# Mutational analysis of a minibinder against a Chitinophaga DUF7710 domain-containing protein

Target, the DUF7710 domain-containing protein from Chitinophaga: MNTIESVWVFHGIDARFAGGVFTDVSLAEAWILKHRLTGVLTQYPINAGCYDWAIEEELFAPTKNEHYTSTFVGKFTTAAQEHIHFEEGIRC

Starting minibinder, 89 residues: GPQLNLASLATHLVRVFREGEDQAAMRALLDSGTDDVESVKAFLMDGFEKKAFVLTPEIAEEYAKLFVEHRPEVKAMYERYLARYEASQ

In silico complex, binder last:
Amino acid sequence: MNTIESVWVFHGIDARFAGGVFTDVSLAEAWILKHRLTGVLTQYPINAGCYDWAIEEELFAPTKNEHYTSTFVGKFTTAAQEHIHFEEGIRC
Amino acid sequence: GPQLNLASLATHLVRVFREGEDQAAMRALLDSGTDDVESVKAFLMDGFEKKAFVLTPEIAEEYAKLFVEHRPEVKAMYERYLARYEASQ
Repeated sequence: MNTIESVWVFHGIDARFAGGVFTDVSLAEAWILKHRLTGVLTQYPINAGCYDWAIEEELFAPTKNEHYTSTFVGKFTTAAQEHIHFEEGIRC
Repeated sequence: GPQLNLASLATHLVRVFREGEDQAAMRALLDSGTDDVESVKAFLMDGFEKKAFVLTPEIAEEYAKLFVEHRPEVKAMYERYLARYEASQ
């Protein structure tokens, strides 16, 4: 069985959508510094949804009917994912 | 594990409590002066879950402690980050 892969996704503080996806956190940090960006760099699993990933990692257990709805699953994220915050290019 | 600091908290507060009734509720909490960590923890867990941005109880506790202990800075950062978001819309 091969190693589970992940990526780092940057989301600017003043943006609704992600602005970049990186396999190497160092490349992401260099890009963030270059443009003096403010936002969050979050690690995401590849080929797995965040909802399913969080359940497998025992970070979330659905307990309500709402938790099984397509809307909830499709919106699901968690602060338990590895993340790094930046302000004007500098790691906070 | 994830980096849990004031910037992490403020950024996520803006994502969850960005506009409308959610923003009003966060402003009310920030202005309340509460130092009850358990009530802040419950508020955060409820609000984040409603947006499907789930906090573990451990993270919610850490965020609530940061909120109570550093409320003026959290408020300043929340308002600064929110203003940037609103100006870009």

The site centred on the target's T77–A80 loop and the strand bearing H83 and H85. The binder's A52–V54 loop paired with the target loop through backbone hydrogen bonds, its first helix lay against the strand, and its fourth helix reached target I13, D14, T38 and E87.

All structures and binding effects here are model predictions, and experiments might show otherwise. Each variant was built on and compared with the reference, the best design up to that point.

## V14H and E49L

In the V14H/E49L variant, predicted recognition of the target improved over the starting design. Binder E49 had formed a salt bridge with target K64 and a hydrogen bond with target H67, whereas leucine packed against target F72. Histidine at binder position 14 grazed target I13 and D14, where valine had made no lasting contact. Nonpolar packing may have outweighed exposed polar bonds, although neither mutation was tested alone. The variant became the reference.

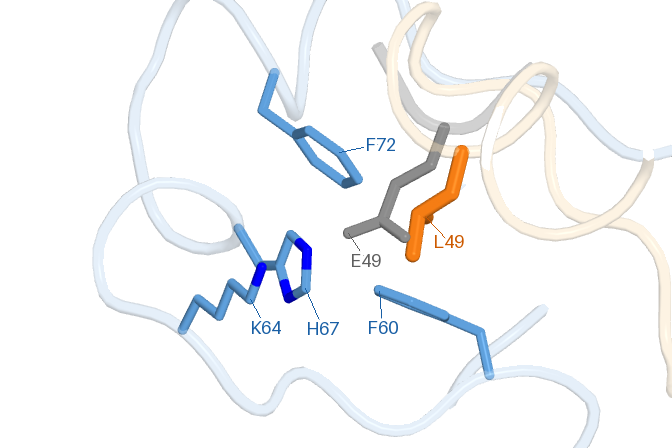
E49L beside target F60, K64, H67 and F72, with the old side chain in gray, the new in orange and target residues in blue. Here and below, any dashes link polar atoms that lie close in one sampled model; a bond that most other predictions lack is treated as absent in the text.

## R15F and S88A

The R15F/S88A variant may well bind more tightly than the reference, according to the prediction. Binder R15 had hydrogen-bonded to the backbone of target G12, whereas phenylalanine rested on target I13 and V40, a hydrophobic surface suited to a ring. Nearby, binder T11 gained packing on target V40, and binder H14 a hydrogen bond to the target I13 backbone. Binder position 88 only brushed target D14 as either residue. The ring was thus the likelier cause, and both mutations were carried forward.

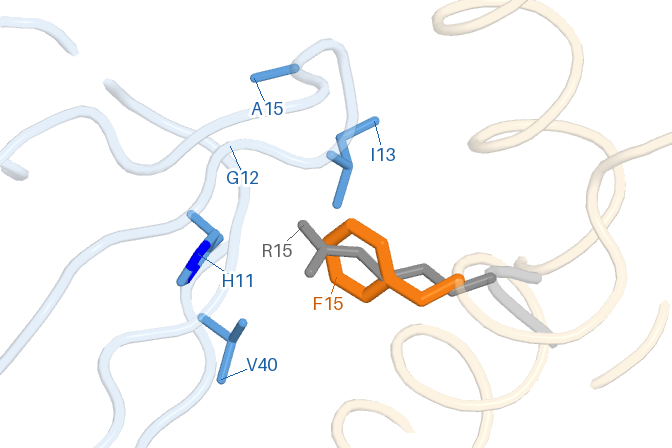
R15F beside target G12, I13 and V40.

## A7S and G33P

In the A7S/G33P variant, the binder's modelled hold on the target was about the same. Serine at binder position 7, little larger than alanine, still lay against target C92, and binder loop position 33 remained off the interface. Neither mutation was kept.

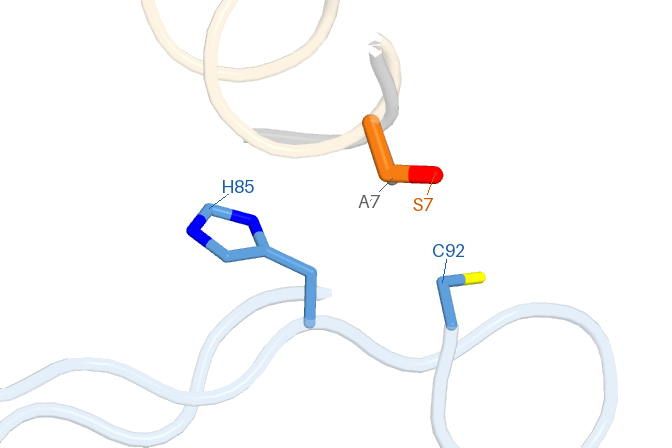
A7S beside target H85 and C92.

## T34G

For T34G, predicted affinity was similar to that of the reference, which was retained. This binder loop position had no steady contact with the target before or after. Binder Y81 lost its packing on target T38, apparently at little cost.

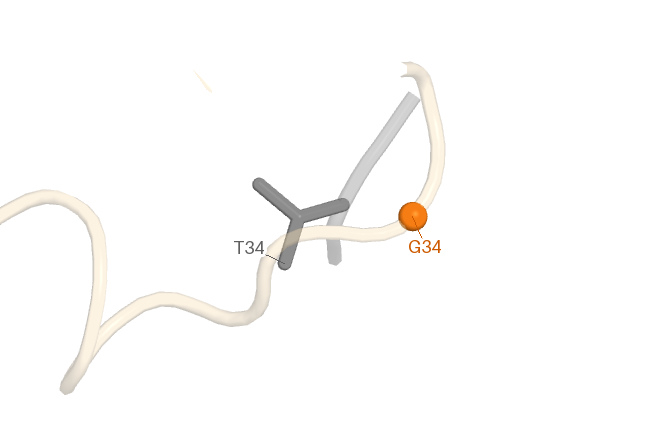
T34G, with no target residue close enough to be drawn.

## E86A

The computed interaction with the target was essentially unaffected by E86A. Although in the binder's fourth helix, neither glutamate nor alanine engaged the target, suggesting that this charge mattered little. The reference stood.

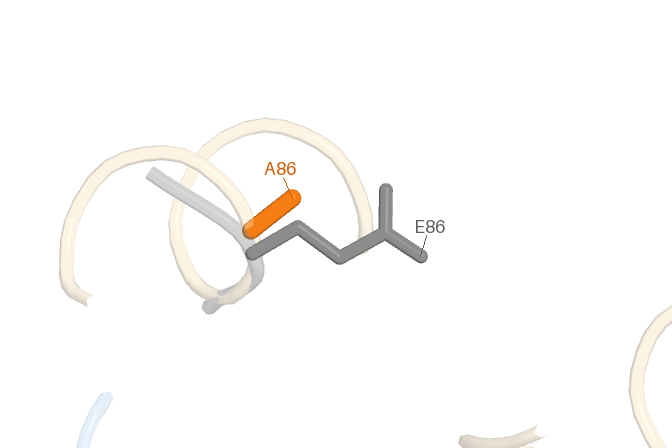
E86A, with no target residue within drawing range.

## F15N and E19L

Between the reference and the F15N/E19L variant, the better predicted binder was the reference. Small, polar asparagine gave up the packing of binder F15 on target I13 and V40, and leucine could not maintain the salt bridge from binder E19 to target R16. Binder H12 also lost its packing on target A79 and H83. The result was consistent with a preference for a hydrophobic residue at binder position 15, though the lost charge may have contributed.

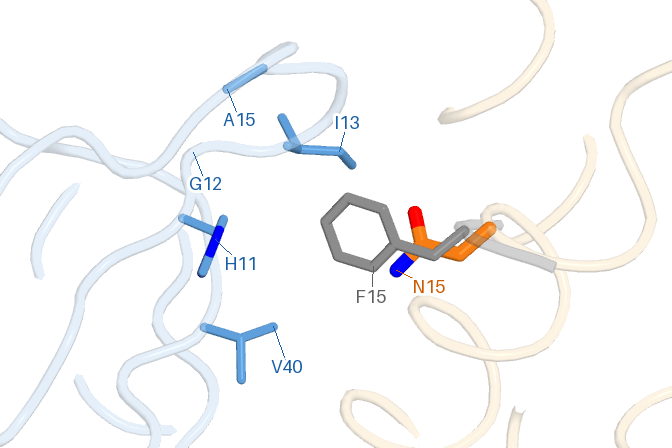
F15N beside target G12, I13 and V40.

## Y85R and A88S

In the Y85R/A88S variant, predicted recognition was poorer than in the reference. Binder Y85 had packed against target D14 and R16 and hydrogen-bonded to the latter. Arginine merely skimmed target D14, despite its complementary charge, and serine at binder position 88 lost alanine's light contact there. The broad tyrosine ring may have suited this loop better than a flexible charged chain. The pair was discarded.

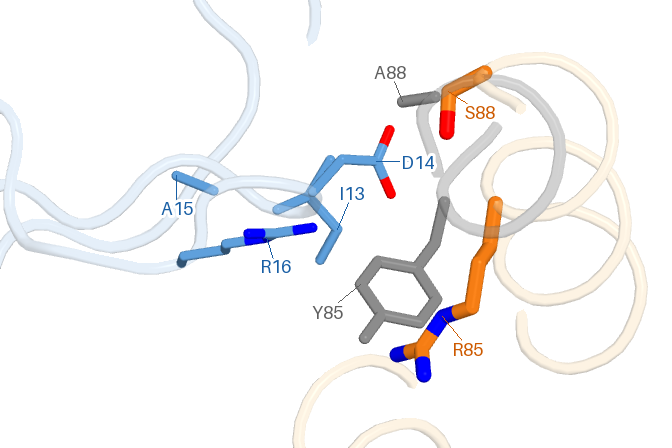
Y85R and A88S beside target D14 and R16.

## R18I and A52S

The R18I/A52S variant was expected to bind less tightly than the reference and was dropped. Serine at binder position 52 preserved alanine's packing on target F72 and K75 and its backbone pairing with target T77. The isoleucine side chain, however, could not replace the hydrogen bond from binder R18 to the target A15 backbone, and the salt bridge between binder E19 and target R16 also disappeared. These losses pointed to R18I without isolating it.

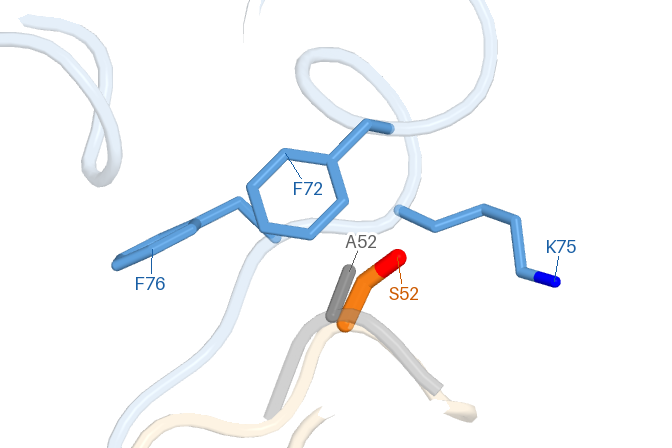
A52S beside target F72, K75 and F76.

## S8E and F53W

In the S8E/F53W variant, the predicted hold was far weaker, and the binder could not be placed on the target with confidence. Binder S8 had sat against target H85, and binder F53 across target T77, T78 and A79. Both replacements were larger and might have crowded the interface, but without a reliable structure this remained conjecture. The reference was kept.

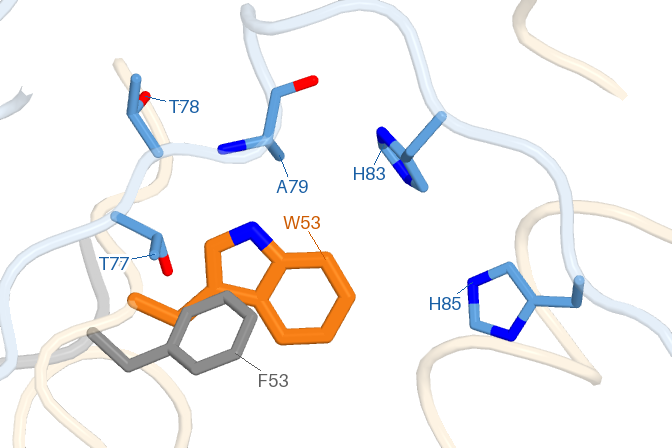
F53W beside target T77, T78, A79, H83 and H85.

## H12T and Y85E

For H12T/Y85E, predicted affinity was far lower than for the reference, and the variant was rejected. Binder H12 had packed against target A79, H83 and H85, contacts that the shorter threonine lost. Glutamate at binder position 85 gave up tyrosine's contacts with target R16 and only grazed the like-charged target D14. Neither charge had therefore reproduced the tyrosine's contacts, although each was tested alongside another mutation.

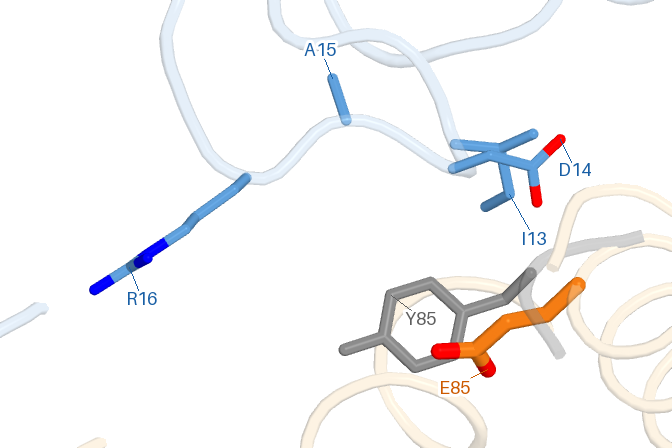
Y85E beside target D14 and R16.

## A10T

The modelled interaction with the target benefited from A10T. Neither residue made steady contact with the target. Elsewhere, binder R18 gained a hydrogen bond to the target I13 backbone, while binder Q3 lost its bonds to the backbone of target H85 and C92. A small adjustment of the first helix was possible, but the contacts offered no clear explanation. This variant became the reference.

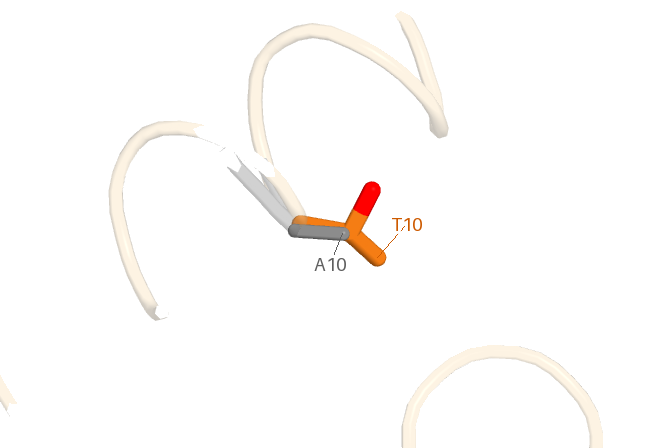
A10T, with no target residue near enough to be shown.

## P72A

Of the reference and the P72A variant, the reference was predicted to bind better and was retained. This position in the binder's fourth helix lay off the interface, and no contact change accounted for the result. Proline's restricted backbone may have helped to shape the helix.

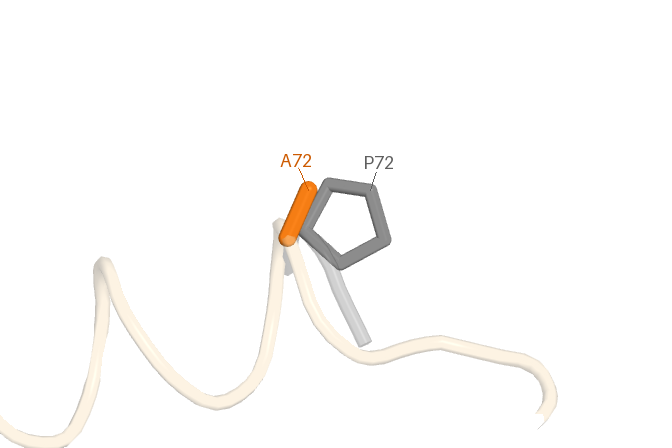
P72A, with no target residue close enough to be drawn.

## A7S and E86A

In the A7S/E86A variant, predicted recognition roughly equalled that of the reference. As before, binder S7 kept alanine's packing on target C92, and binder position 86 stayed clear of the target. Both seemed tolerated, but neither was adopted.

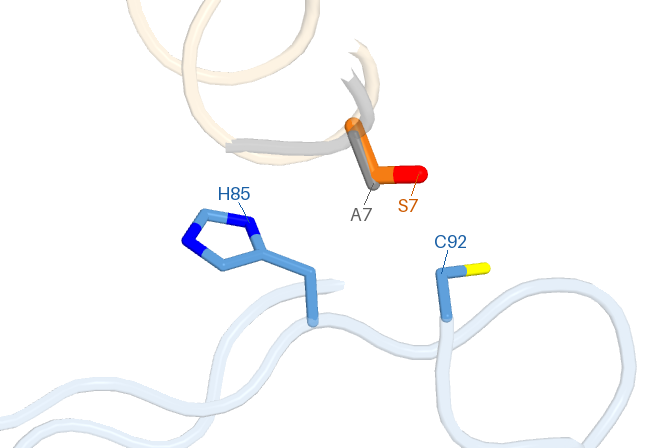
A7S beside target H85 and C92.

## K51H

Taken alone, K51H may well bind less tightly than the reference, the prediction indicated. Lysine and histidine at this binder position each made only glancing contact with target K75, which left the difference unexplained. Lysine was retained.

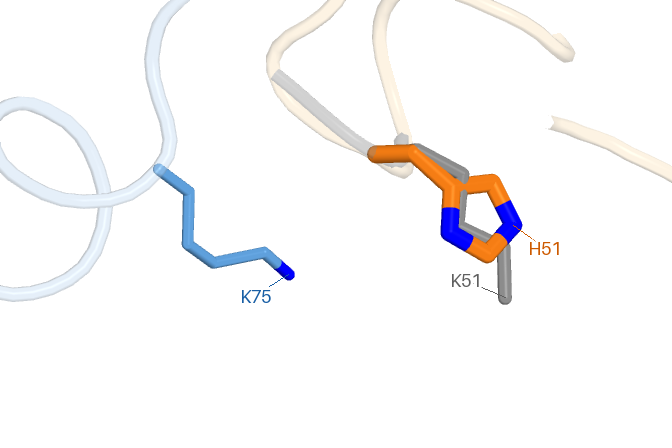
K51H beside target K75.

## F53I and R84E

In the F53I/R84E variant, the computed hold on the target was far weaker. Isoleucine reached only target T77, where binder F53 had also covered T78 and A79. Binder R84 had packed on target I13 and formed a salt bridge with target D14, whereas glutamate made no lasting contact, plausibly through charge repulsion. The effects could not be separated, and both mutations were discarded.

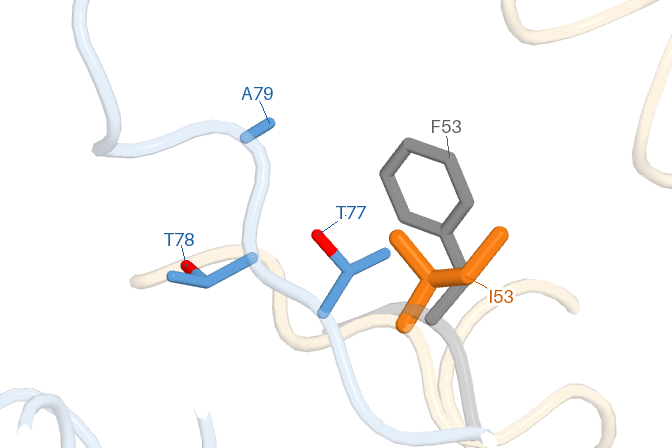
F53I beside target T77, T78 and A79.

## R84S

For R84S, predicted affinity was lower than for the reference, which again stood. Serine hydrogen-bonded to target D14 but lost the salt bridge and the packing on target I13. Together with the glutamate variant, this suggested that binder position 84 needed arginine's length, its positive charge, or both.

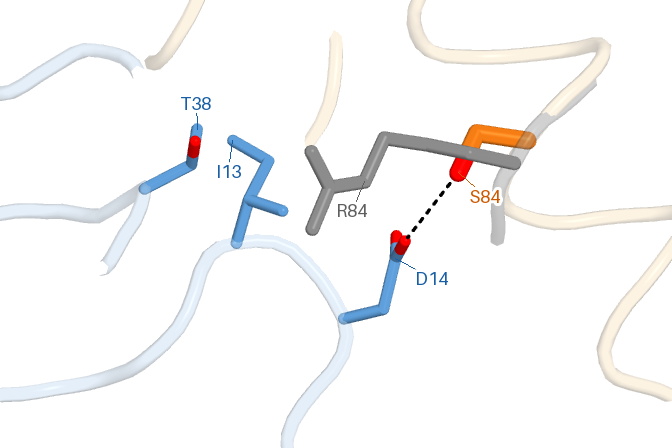
R84S beside target I13, D14 and T38.

## The final design and the target's preferences

The best design combined A10T, V14H, R15F, E49L and S88A. It was predicted to bind far better than the starting design, with a confidently modelled interface.

Final sequence: GPQLNLASLTTHLHFVFREGEDQAAMRALLDSGTDDVESVKAFLMDGFLKKAFVLTPEIAEEYAKLFVEHRPEVKAMYERYLARYEAAQ

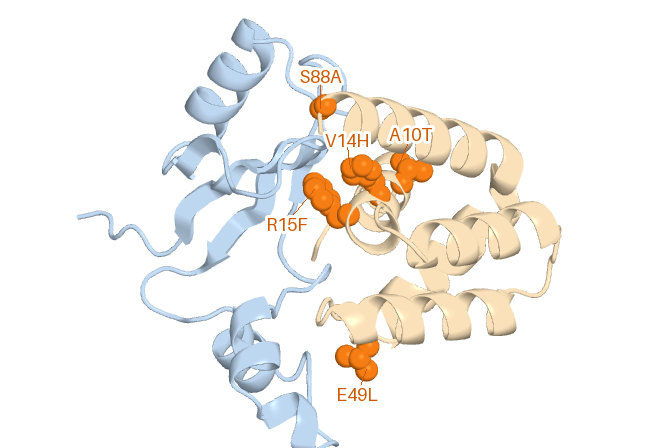
The final complex, with the target in pale blue, the binder in pale orange and side chains differing from the start as orange spheres.

The predictions favored a binder that kept the backbone pairing of A52 and V54 with the target's T77–A79 segment, with F53 covering that segment and H12 against target H83 and H85. They also favored hydrophobic side chains at binder position 15, over target I13 and V40, and at 49, against target F72. Along the target's I13–R16 loop, the preferred binder residues were H14 and R18 for backbone hydrogen bonds, R84 for a salt bridge to D14, and Y85 for aromatic packing. Most of these preferences rested on paired mutations, whereas those for binder T10, K51, P72 and R84 came from single changes.

The predictions argued against shortening binder R84 or replacing P72 with alanine. Less certainly, they disfavored resizing binder F53, enlarging S8, shrinking H12 or F15, and placing charge at position 85 or acidic residues near target D14. The substitutions tried at binder positions 7, 33, 34 and 86 made little predicted difference.